A tyrosine sits among leucines and charged side chains on one helix of our target, offering a binder a broad ring to lean against. The target is an aldehyde ferredoxin oxidoreductase C-terminal domain-containing protein from the TACK group, and the binder is a 73-residue minibinder. All the structures and outcomes here are model predictions, untested at the bench.

Target sequence: MTGERIFNLERCYNIRDAELTRKDDYLPEREFEEPLTIGPAKGTVLSKEDFEKELDEYYELRGWDKTTGRPTKAKLEELGLADVAETLIKLGLIQ

Starting binder: QSIRERLRNEFGFSEKIIDTAIEVLNDLKYNKDPIYIMNVAFLIILLLRKQGERPHGEKLLRLMDVLEEYLLQ

Folding the sequences together gives this model.
């Protein structure tokens, strides 16, 4: 069993249990509006545009749908998780 | 191998970046909520982007895996 299979299975558990979606992968909105006030990155203003580009690339590399942030049916089938994909489809959580 | 050695050896990050990443990781290590793990990892990715040291392609995924592994210990 590959590390990718385990990683996607854990993501699917979180999706089933908490209905995680793309918005849940965002940093808090304040991080894009105000300089950081603590830590080694103090004074840094993070670009939401850059974050969204990073998130899009991350989803593409993972084989996840960019709109939902959820594994695609194709990815789950590739990983031997077709039953998991079917369950999430029945729940209306992936397509 | 320590997280510092992994970041240096596998990714070639500068010591300044490694110091920053480790401080962020240590500040948030005790929050095991999966949503916070993703937030910590992406904060590090954005900082790497600002410094021009952001990994590409499969190395990005490898970095995410390394960070998550460390945070879940």
């Amino acid at each position: 069993m590959t590390g990718e299979r385990i990683f996607n299975l854990e993501r699917c558990y979180n999706i089933r249990d908490a209905e995680l979606t793309r918005k849940d992968d965002y940093l808090p909105e304040r991080e894009f509006e105000e300089p950081l006030t603590i830590g080694p990155a103090k004074g840094t203003v993070l670009s939401k545009e850059d974050f969204e580009k990073e998130l899009d690339e991350y989803y593409e590399l993972r084989g996840w749908d960019k709109t939902t942030g959820r594994p695609t049916k194709a990815k789950l089938e590739e990983l031997g998780l077709a039953d998991v994909a079917e369950t999430l489809i029945k729940l209306g959580l992936i397509q | 191998q320590s997280i510092r050695e992994r970041l240096r050896n596998e990714f070639g990050f500068s010591e300044k970046i490694i110091d920053t990443a480790i401080e962020v990781l240590n500040d948030l290590k005790y929050n095991k909520d999966p949503i916070y793990i993703m937030n910590v990892a992406f904060l590090i990715i954005l900082l790497l982007r600002k410094q021009g040291e952001r990994p590409h392609g499969e190395k990005l995924l490898r970095l995410m895996d390394v960070l998550e592994e460390y945070l879940l210990q």

That tyrosine is the target's Tyr58, which shares a helix with Asp50, Phe51, Glu54, Leu55 and Leu61. Loops carrying Leu27, Pro28 and Pro40 extend the site. The starting binder meets this surface mainly with its third and fourth helices.

If threonine in place of Ile35, tyrosine in place of Asn39 and lysine in place of Arg49 are engineered into this binder, the target is predicted to find it a looser partner. Thr35 gives up the isoleucine's contact with the target's Asp24. Tyr39 reaches beyond the target's Leu27 to Pro28 and hydrogen-bonds to Glu31, while Lys49 keeps the salt bridges to Asp50 and Glu54 but lies less closely against Asp50. The loss can't be assigned to any one replacement.

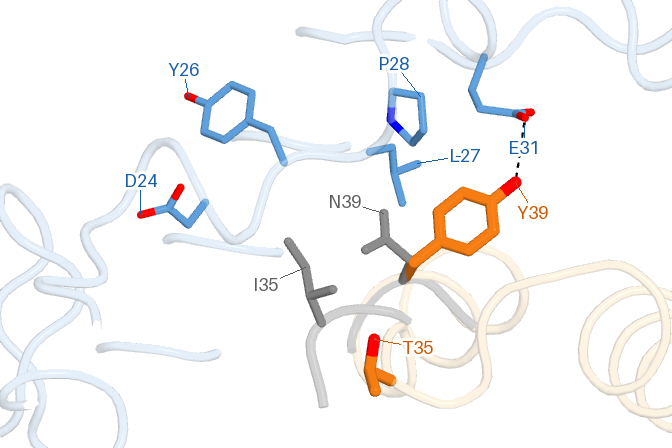
Tyrosine in place of Asn39 and threonine in place of Ile35 near the target's Asp24, Leu27, Pro28 and Glu31, with old side chains gray, new ones orange and target residues blue. Dashes in these pictures mark polar contacts in a single prediction; some don't hold up in repeat predictions, and the text doesn't count them.

As for tyrosine in place of Asp27, the binder ends up binding worse in the model. Neither side chain at this spot on the second helix holds a steady contact with the target, so the interface offers no explanation.

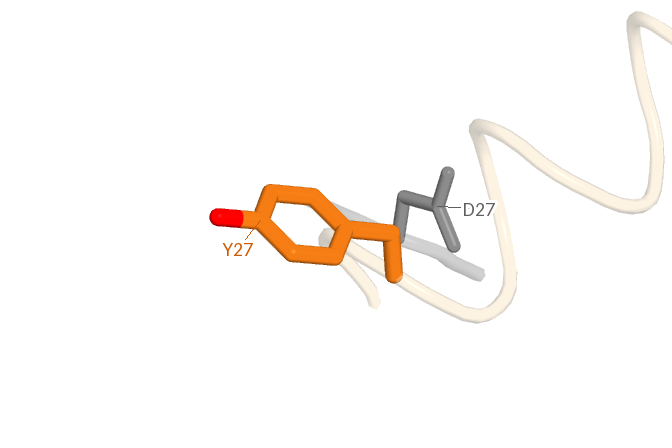
Tyrosine in place of Asp27, with no target residue near enough to draw.

It would seem that phenylalanine in place of Glu23, proline in place of Asn39 and leucine in place of Phe42 together leave predicted affinity far higher. Glu23 meets only the target's Pro40, whereas Phe23 lies along Ile38, Gly39 and Pro40, a nonpolar stretch of loop that should suit a ring. Pro39, early in the third helix, keeps the contact with the target's Leu27 and adds Asp25, Tyr26 and Phe51. Leu42 holds on to Phe51, Leu55 and Tyr58 while letting go of Glu54.

Elsewhere, the binder's Tyr30 settles against the target's Leu27, Pro28 and Glu31, its Ile45 draws back from Glu54, and its Arg49 leaves Asp50. The three replacements share the credit, and all carry forward in the best design so far.

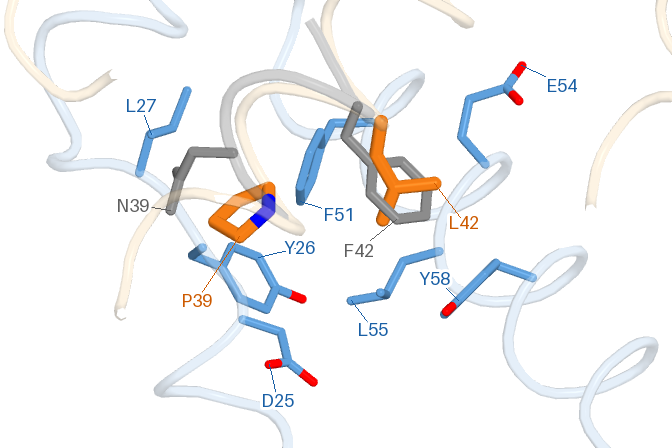
Leucine in place of Phe42 and proline in place of Asn39, with the target's Asp25, Leu27, Phe51, Leu55 and Tyr58.

Methionine in place of the binder's Leu46 has no appreciable effect on computed binding. Both side chains on this third-helix position touch the target's own Leu46, along with Asp50, Phe51 and Glu54. One flexible, oily residue apparently stands in for another, and the leucine stays.

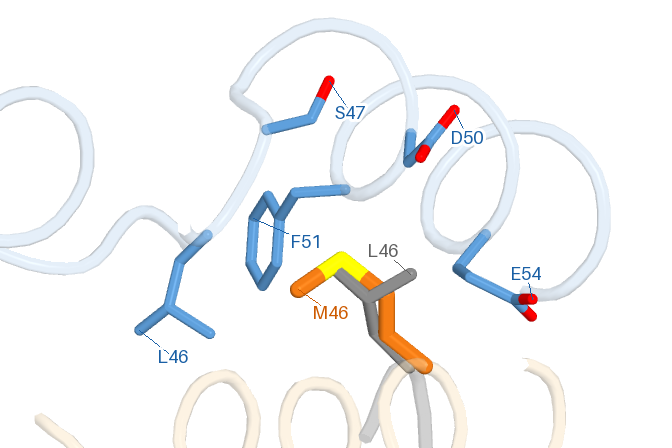
Methionine in place of the binder's Leu46, beside the target's Leu46, Asp50, Phe51 and Glu54.

Aspartate in place of Glu68 likely makes a far looser binder than the best design so far. Glu68, on the fourth helix, only grazes the target's Phe7 and Tyr58, and the shorter aspartate grazes Phe7 alone. The binder's Tyr30 also slips off the target's Leu27, but it does that with the harmless methionine too. Aspartate's poorer fit in helices may matter, since these contacts hardly account for so large a drop.

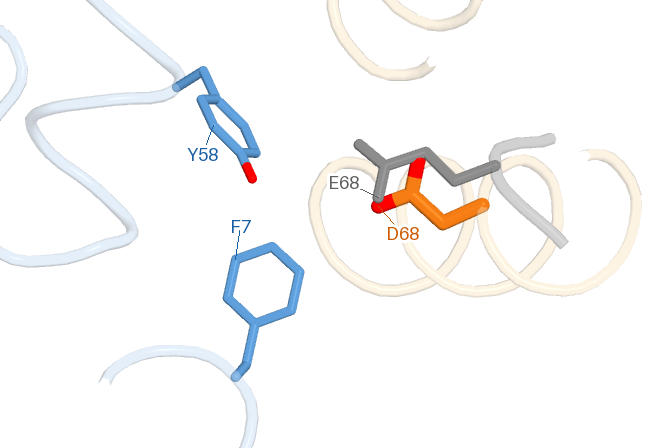
Aspartate in place of Glu68, near the target's Phe7 and Tyr58.

With methionine in place of Ile35, predicted affinity holds steady. This residue lies in the loop before the third helix, and either side chain just brushes the target's Asp24. There seems little to gain or lose, and Ile35 remains.

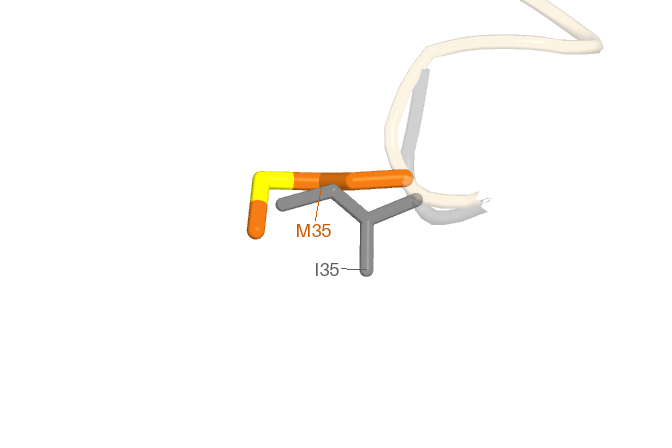
Methionine in place of Ile35, with no target residue within drawing range.

If isoleucine in place of the binder's Leu46 is built in, the target is expected to find it a much unchanged partner. The branched side chain keeps the target's Asp50 and Phe51 but misses its Leu46 and Glu54. Neighbors shift as well: the binder's Leu42 picks up Glu54 and its Leu47 finds Ala41 and Thr44, while its Tyr30 and Leu43 leave Leu27. These changes may roughly cancel. Leucine is retained, though the position evidently accepts several nonpolar shapes.

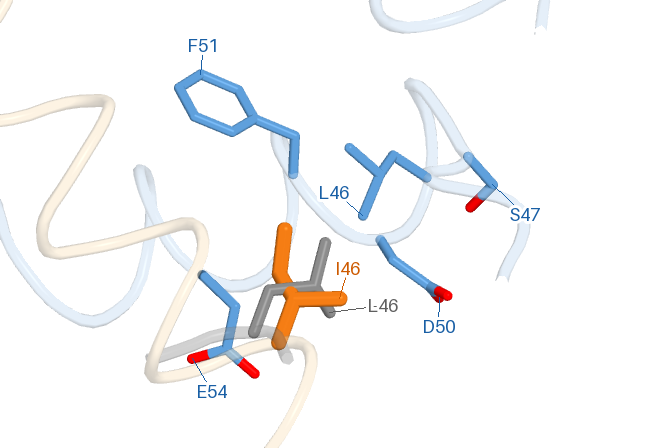
Isoleucine in place of the binder's Leu46, with the target's Leu46, Asp50, Phe51 and Glu54.

As for leucine in place of Tyr30, alanine in place of Leu43 and isoleucine in place of Arg49, the modelled binder ends up binding worse. Leu30 still meets the target's Pro28 and Glu31, but lacks the tyrosine's hydrogen bond to Glu31 and its contact with Leu27. Ala43 scarcely reaches the target's Leu27 and Leu46, which the leucine covers. Ile49 rests against Glu54 with no charge to pair with it.

The binder's Leu42 also loses Tyr58 and its Lys50 loses a salt bridge to Asp50, although Leu47 gains the target's Leu36 and Thr44. Thinner packing and lost charge pairs are both plausible causes, and this variant can't separate them.

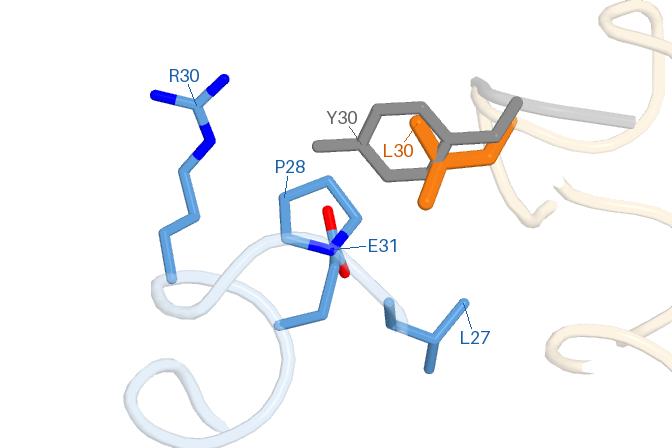
Leucine in place of Tyr30, near the target's Leu27, Pro28 and Glu31.

It would seem that asparagine in place of Asp65 leaves computed affinity about where it was. On the fourth helix, a salt bridge to the target's Arg62 becomes a hydrogen bond. The binder's Glu68 now pairs with Arg62 and hydrogen-bonds to Tyr58, perhaps making up the difference, while its Lys50 parts from Asp50. Asp65 stays.

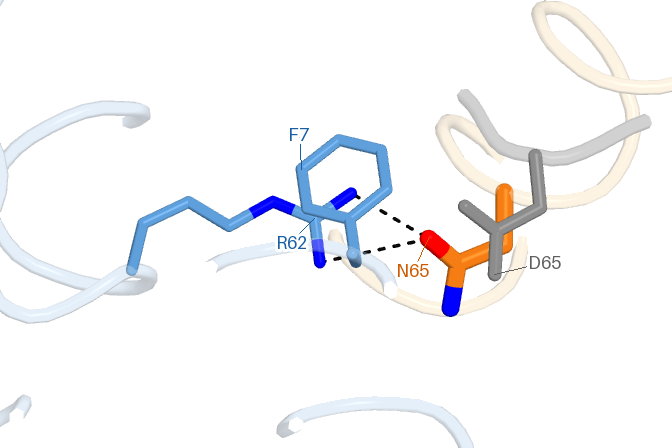
Asparagine in place of Asp65, with the target's Phe7 and Arg62.

Phenylalanine in place of Leu42, which restores the starting residue, is strongly unfavorable for predicted binding. The ring touches the target's Phe51, Leu55 and Tyr58, as leucine does, and adds Glu54. Around it, though, the binder's Pro39 loses Phe51, its Leu46 loses Glu54, and its Arg49 comes near the like charge of the target's Lys53. The larger side chain probably props the third helix away from its best fit. This variant isolates position 42 and shows that leucine matters in the present design, without settling what Phe23 and Pro39 each contribute.

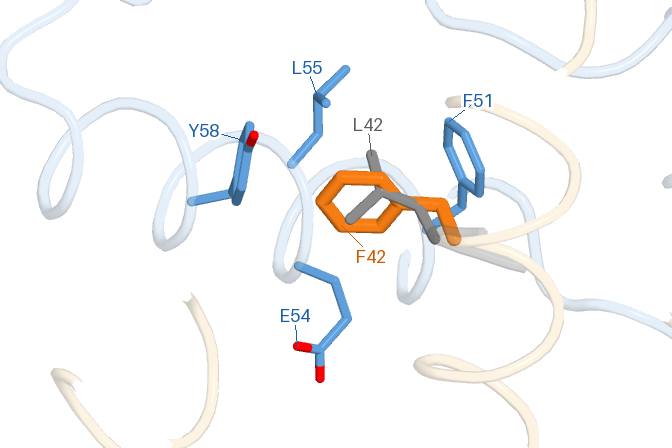
Phenylalanine in place of Leu42, among the target's Phe51, Glu54, Leu55 and Tyr58.

Phenylalanine in place of Lys32 likely makes a tighter binder than the best design so far. The lysine, in the loop after the second helix, has no lasting contact with the target. Phe32 lies against the target's Pro28 and Glu31, while the binder's Tyr30 withdraws from both and from Leu27. Aromatic rings often stack well on proline, and position 32 may offer the better angle of approach. Phe32 is carried forward.

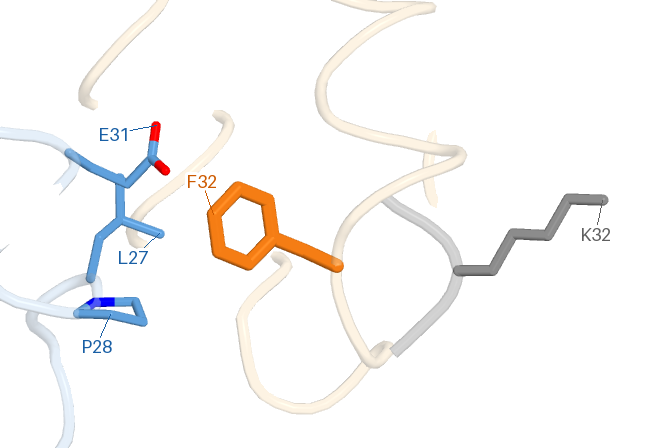
Phenylalanine in place of Lys32 by the target's Leu27, Pro28 and Glu31, with the old binder laid onto the new pose.

With methionine in place of Leu60, modelled affinity hardly moves. Leucine at this fourth-helix position touches the target's Leu61, and the longer methionine also reaches Glu57 and Tyr58. The extra surface may be offset by the cost of ordering a floppier side chain, and Leu60 is kept.

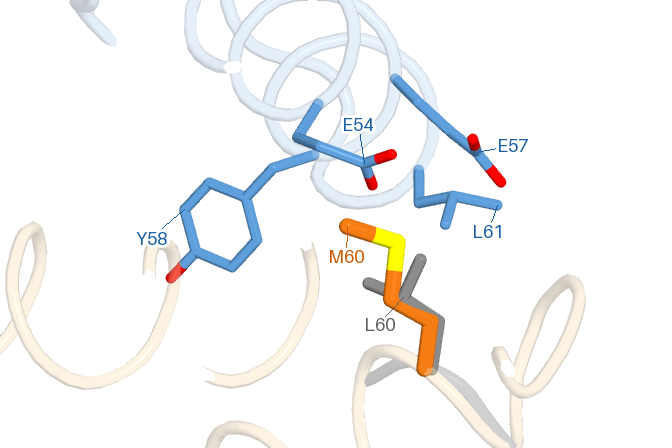
Methionine in place of Leu60, beside the target's Glu57, Tyr58 and Leu61.

If serine in place of Val24 goes into the second helix, the target is predicted to find the binder about as good a partner as before. Valine's faint contact with the target's Leu36 disappears. The binder's Thr20 leaves Pro40 and Ala41, while its Leu47 gains the target's Ala41 and Leu46. It looks like an even trade, and Val24 remains.

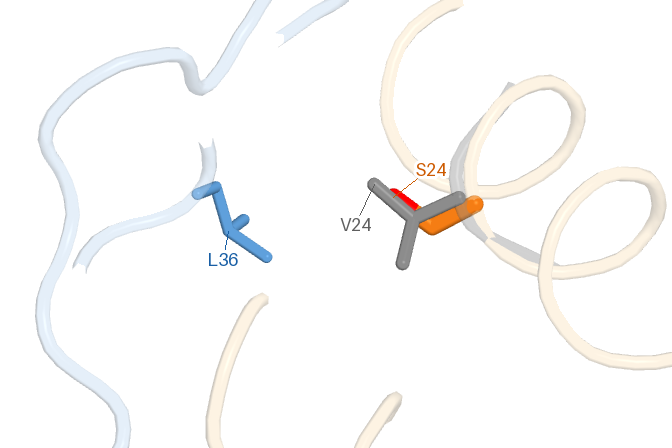
Serine in place of Val24, near the target's Leu36.

As for tyrosine in place of Asp27, now in a design that carries Phe23 and Phe32, the binder ends up binding worse by the model's estimate. Here the aspartate skims the target's Ile38, and the tyrosine rests on Pro35. That new contact doesn't explain the loss. Since tyrosine does poorly with or without it, the aspartate may be serving the binder's own structure or charge balance.

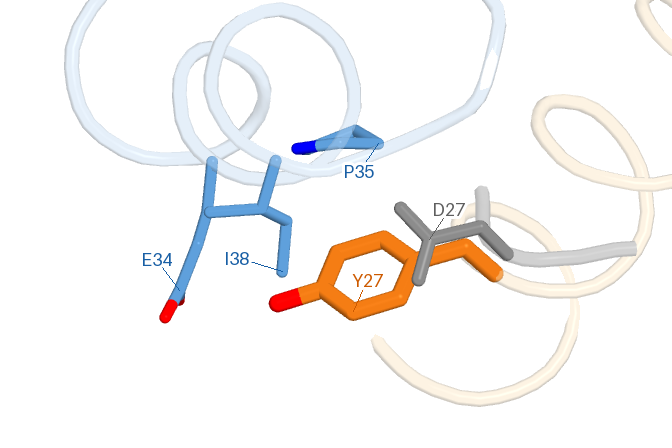
Tyrosine in place of Asp27, with the target's Glu34, Pro35 and Ile38.

It would seem that proline in place of Asp33 leaves predicted affinity higher. Neither residue makes a steady contact with the target, so the cause is presumably indirect. Proline restricts the backbone and may steady the loop that presents Phe32, or shedding a negative charge may help near an acidic surface. Pro33 joins the best design so far.

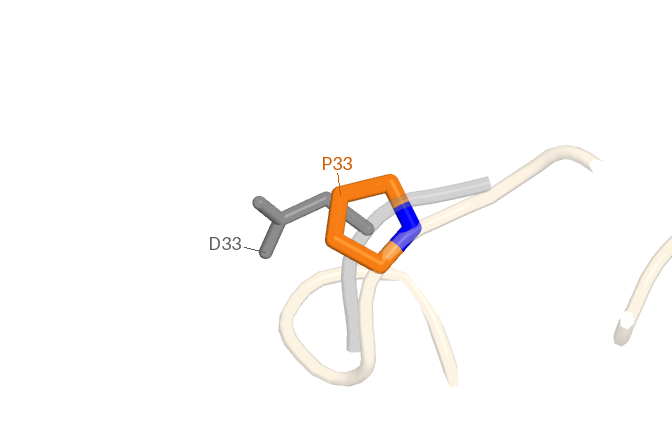
Proline in place of Asp33, with no target residue close enough to show.

Threonine in place of Val40, arginine in place of Leu43 and phenylalanine in place of Ile45, all on the third helix, are together very unfavorable for computed binding. Thr40 grazes the target's Leu27 much as valine does. Arg43 keeps the contacts with the target's Leu27 and Leu46 and adds a salt bridge to Glu31, and Phe45 leans on Glu54, which isoleucine hardly reaches.

Farther off, the binder's Phe23 loses Gly39 and Pro40 and its Thr20 loses Ala41, although Lys16 finds Pro40. A charge wedged between leucines, or added bulk, could be shifting the binder off that loop, but no single replacement can be blamed.

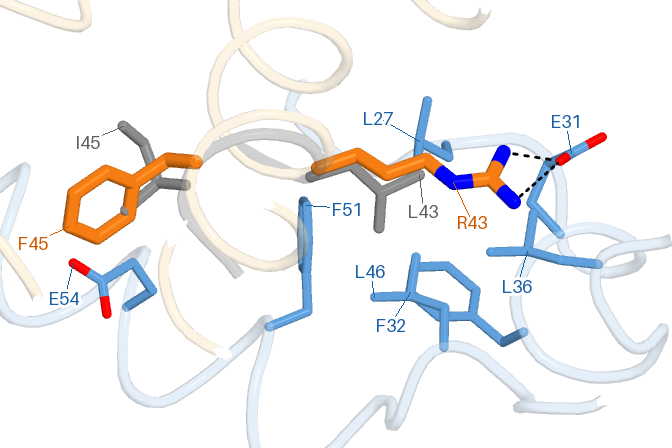
Arginine in place of Leu43 and phenylalanine in place of Ile45, with the target's Leu27, Glu31, Leu46 and Glu54.

The best design overall carries Phe23, Phe32, Pro33, Pro39 and Leu42. It is predicted to bind far better than the starting binder, with a confidently modelled interface.

Final binder: QSIRERLRNEFGFSEKIIDTAIFVLNDLKYNFPPIYIMPVALLIILLLRKQGERPHGEKLLRLMDVLEEYLLQ

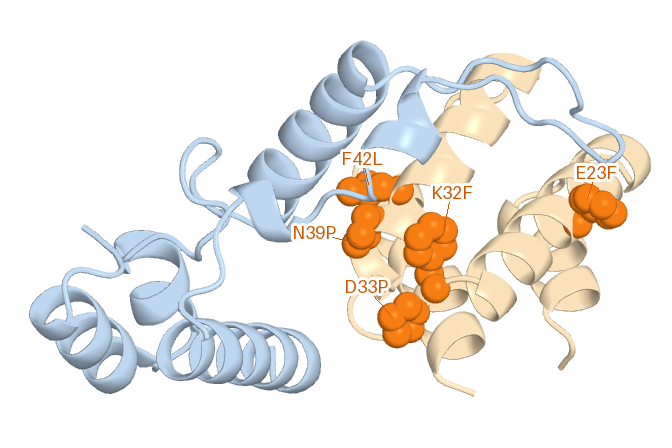
The whole final complex, with the target pale blue, the binder pale orange and the side chains that differ from the start as orange spheres.

So what does this target want? The predictions favor a compact, nonpolar face on the binder's third helix. Position 42 needs leucine rather than phenylalanine against the target's Phe51, Leu55 and Tyr58. Around it, the binder's Met38 meets Asp25 and Tyr58, Pro39 fits against Asp25 through Leu27, and Leu43 covers the target's Leu27 and Leu46. Binder position 46 takes leucine, methionine or isoleucine about equally well. On the fourth helix, the binder's Leu60, Leu61 and Met64 cover the area around the target's Tyr58 and Leu61.

At the edges, the favored design sets rings against the target's prolines, Phe23 on Pro40 and Phe32 and Tyr36 on Pro28, with proline at binder position 33. Opposite charges line the rim: the binder's Arg49 pairs with Glu54 and Glu57, Lys50 with Asp50, and Asp65 with Arg62, though asparagine serves as well at 65.

The predictions argue against tyrosine at binder position 27 and aspartate at 68, even though neither position makes much contact. They also suggest caution about shrinking or charging Leu43 and replacing Arg49, changes seen only in combinations that do worse. Above all, they favor side chains that let their neighbors stay seated over ones that merely touch more of the target.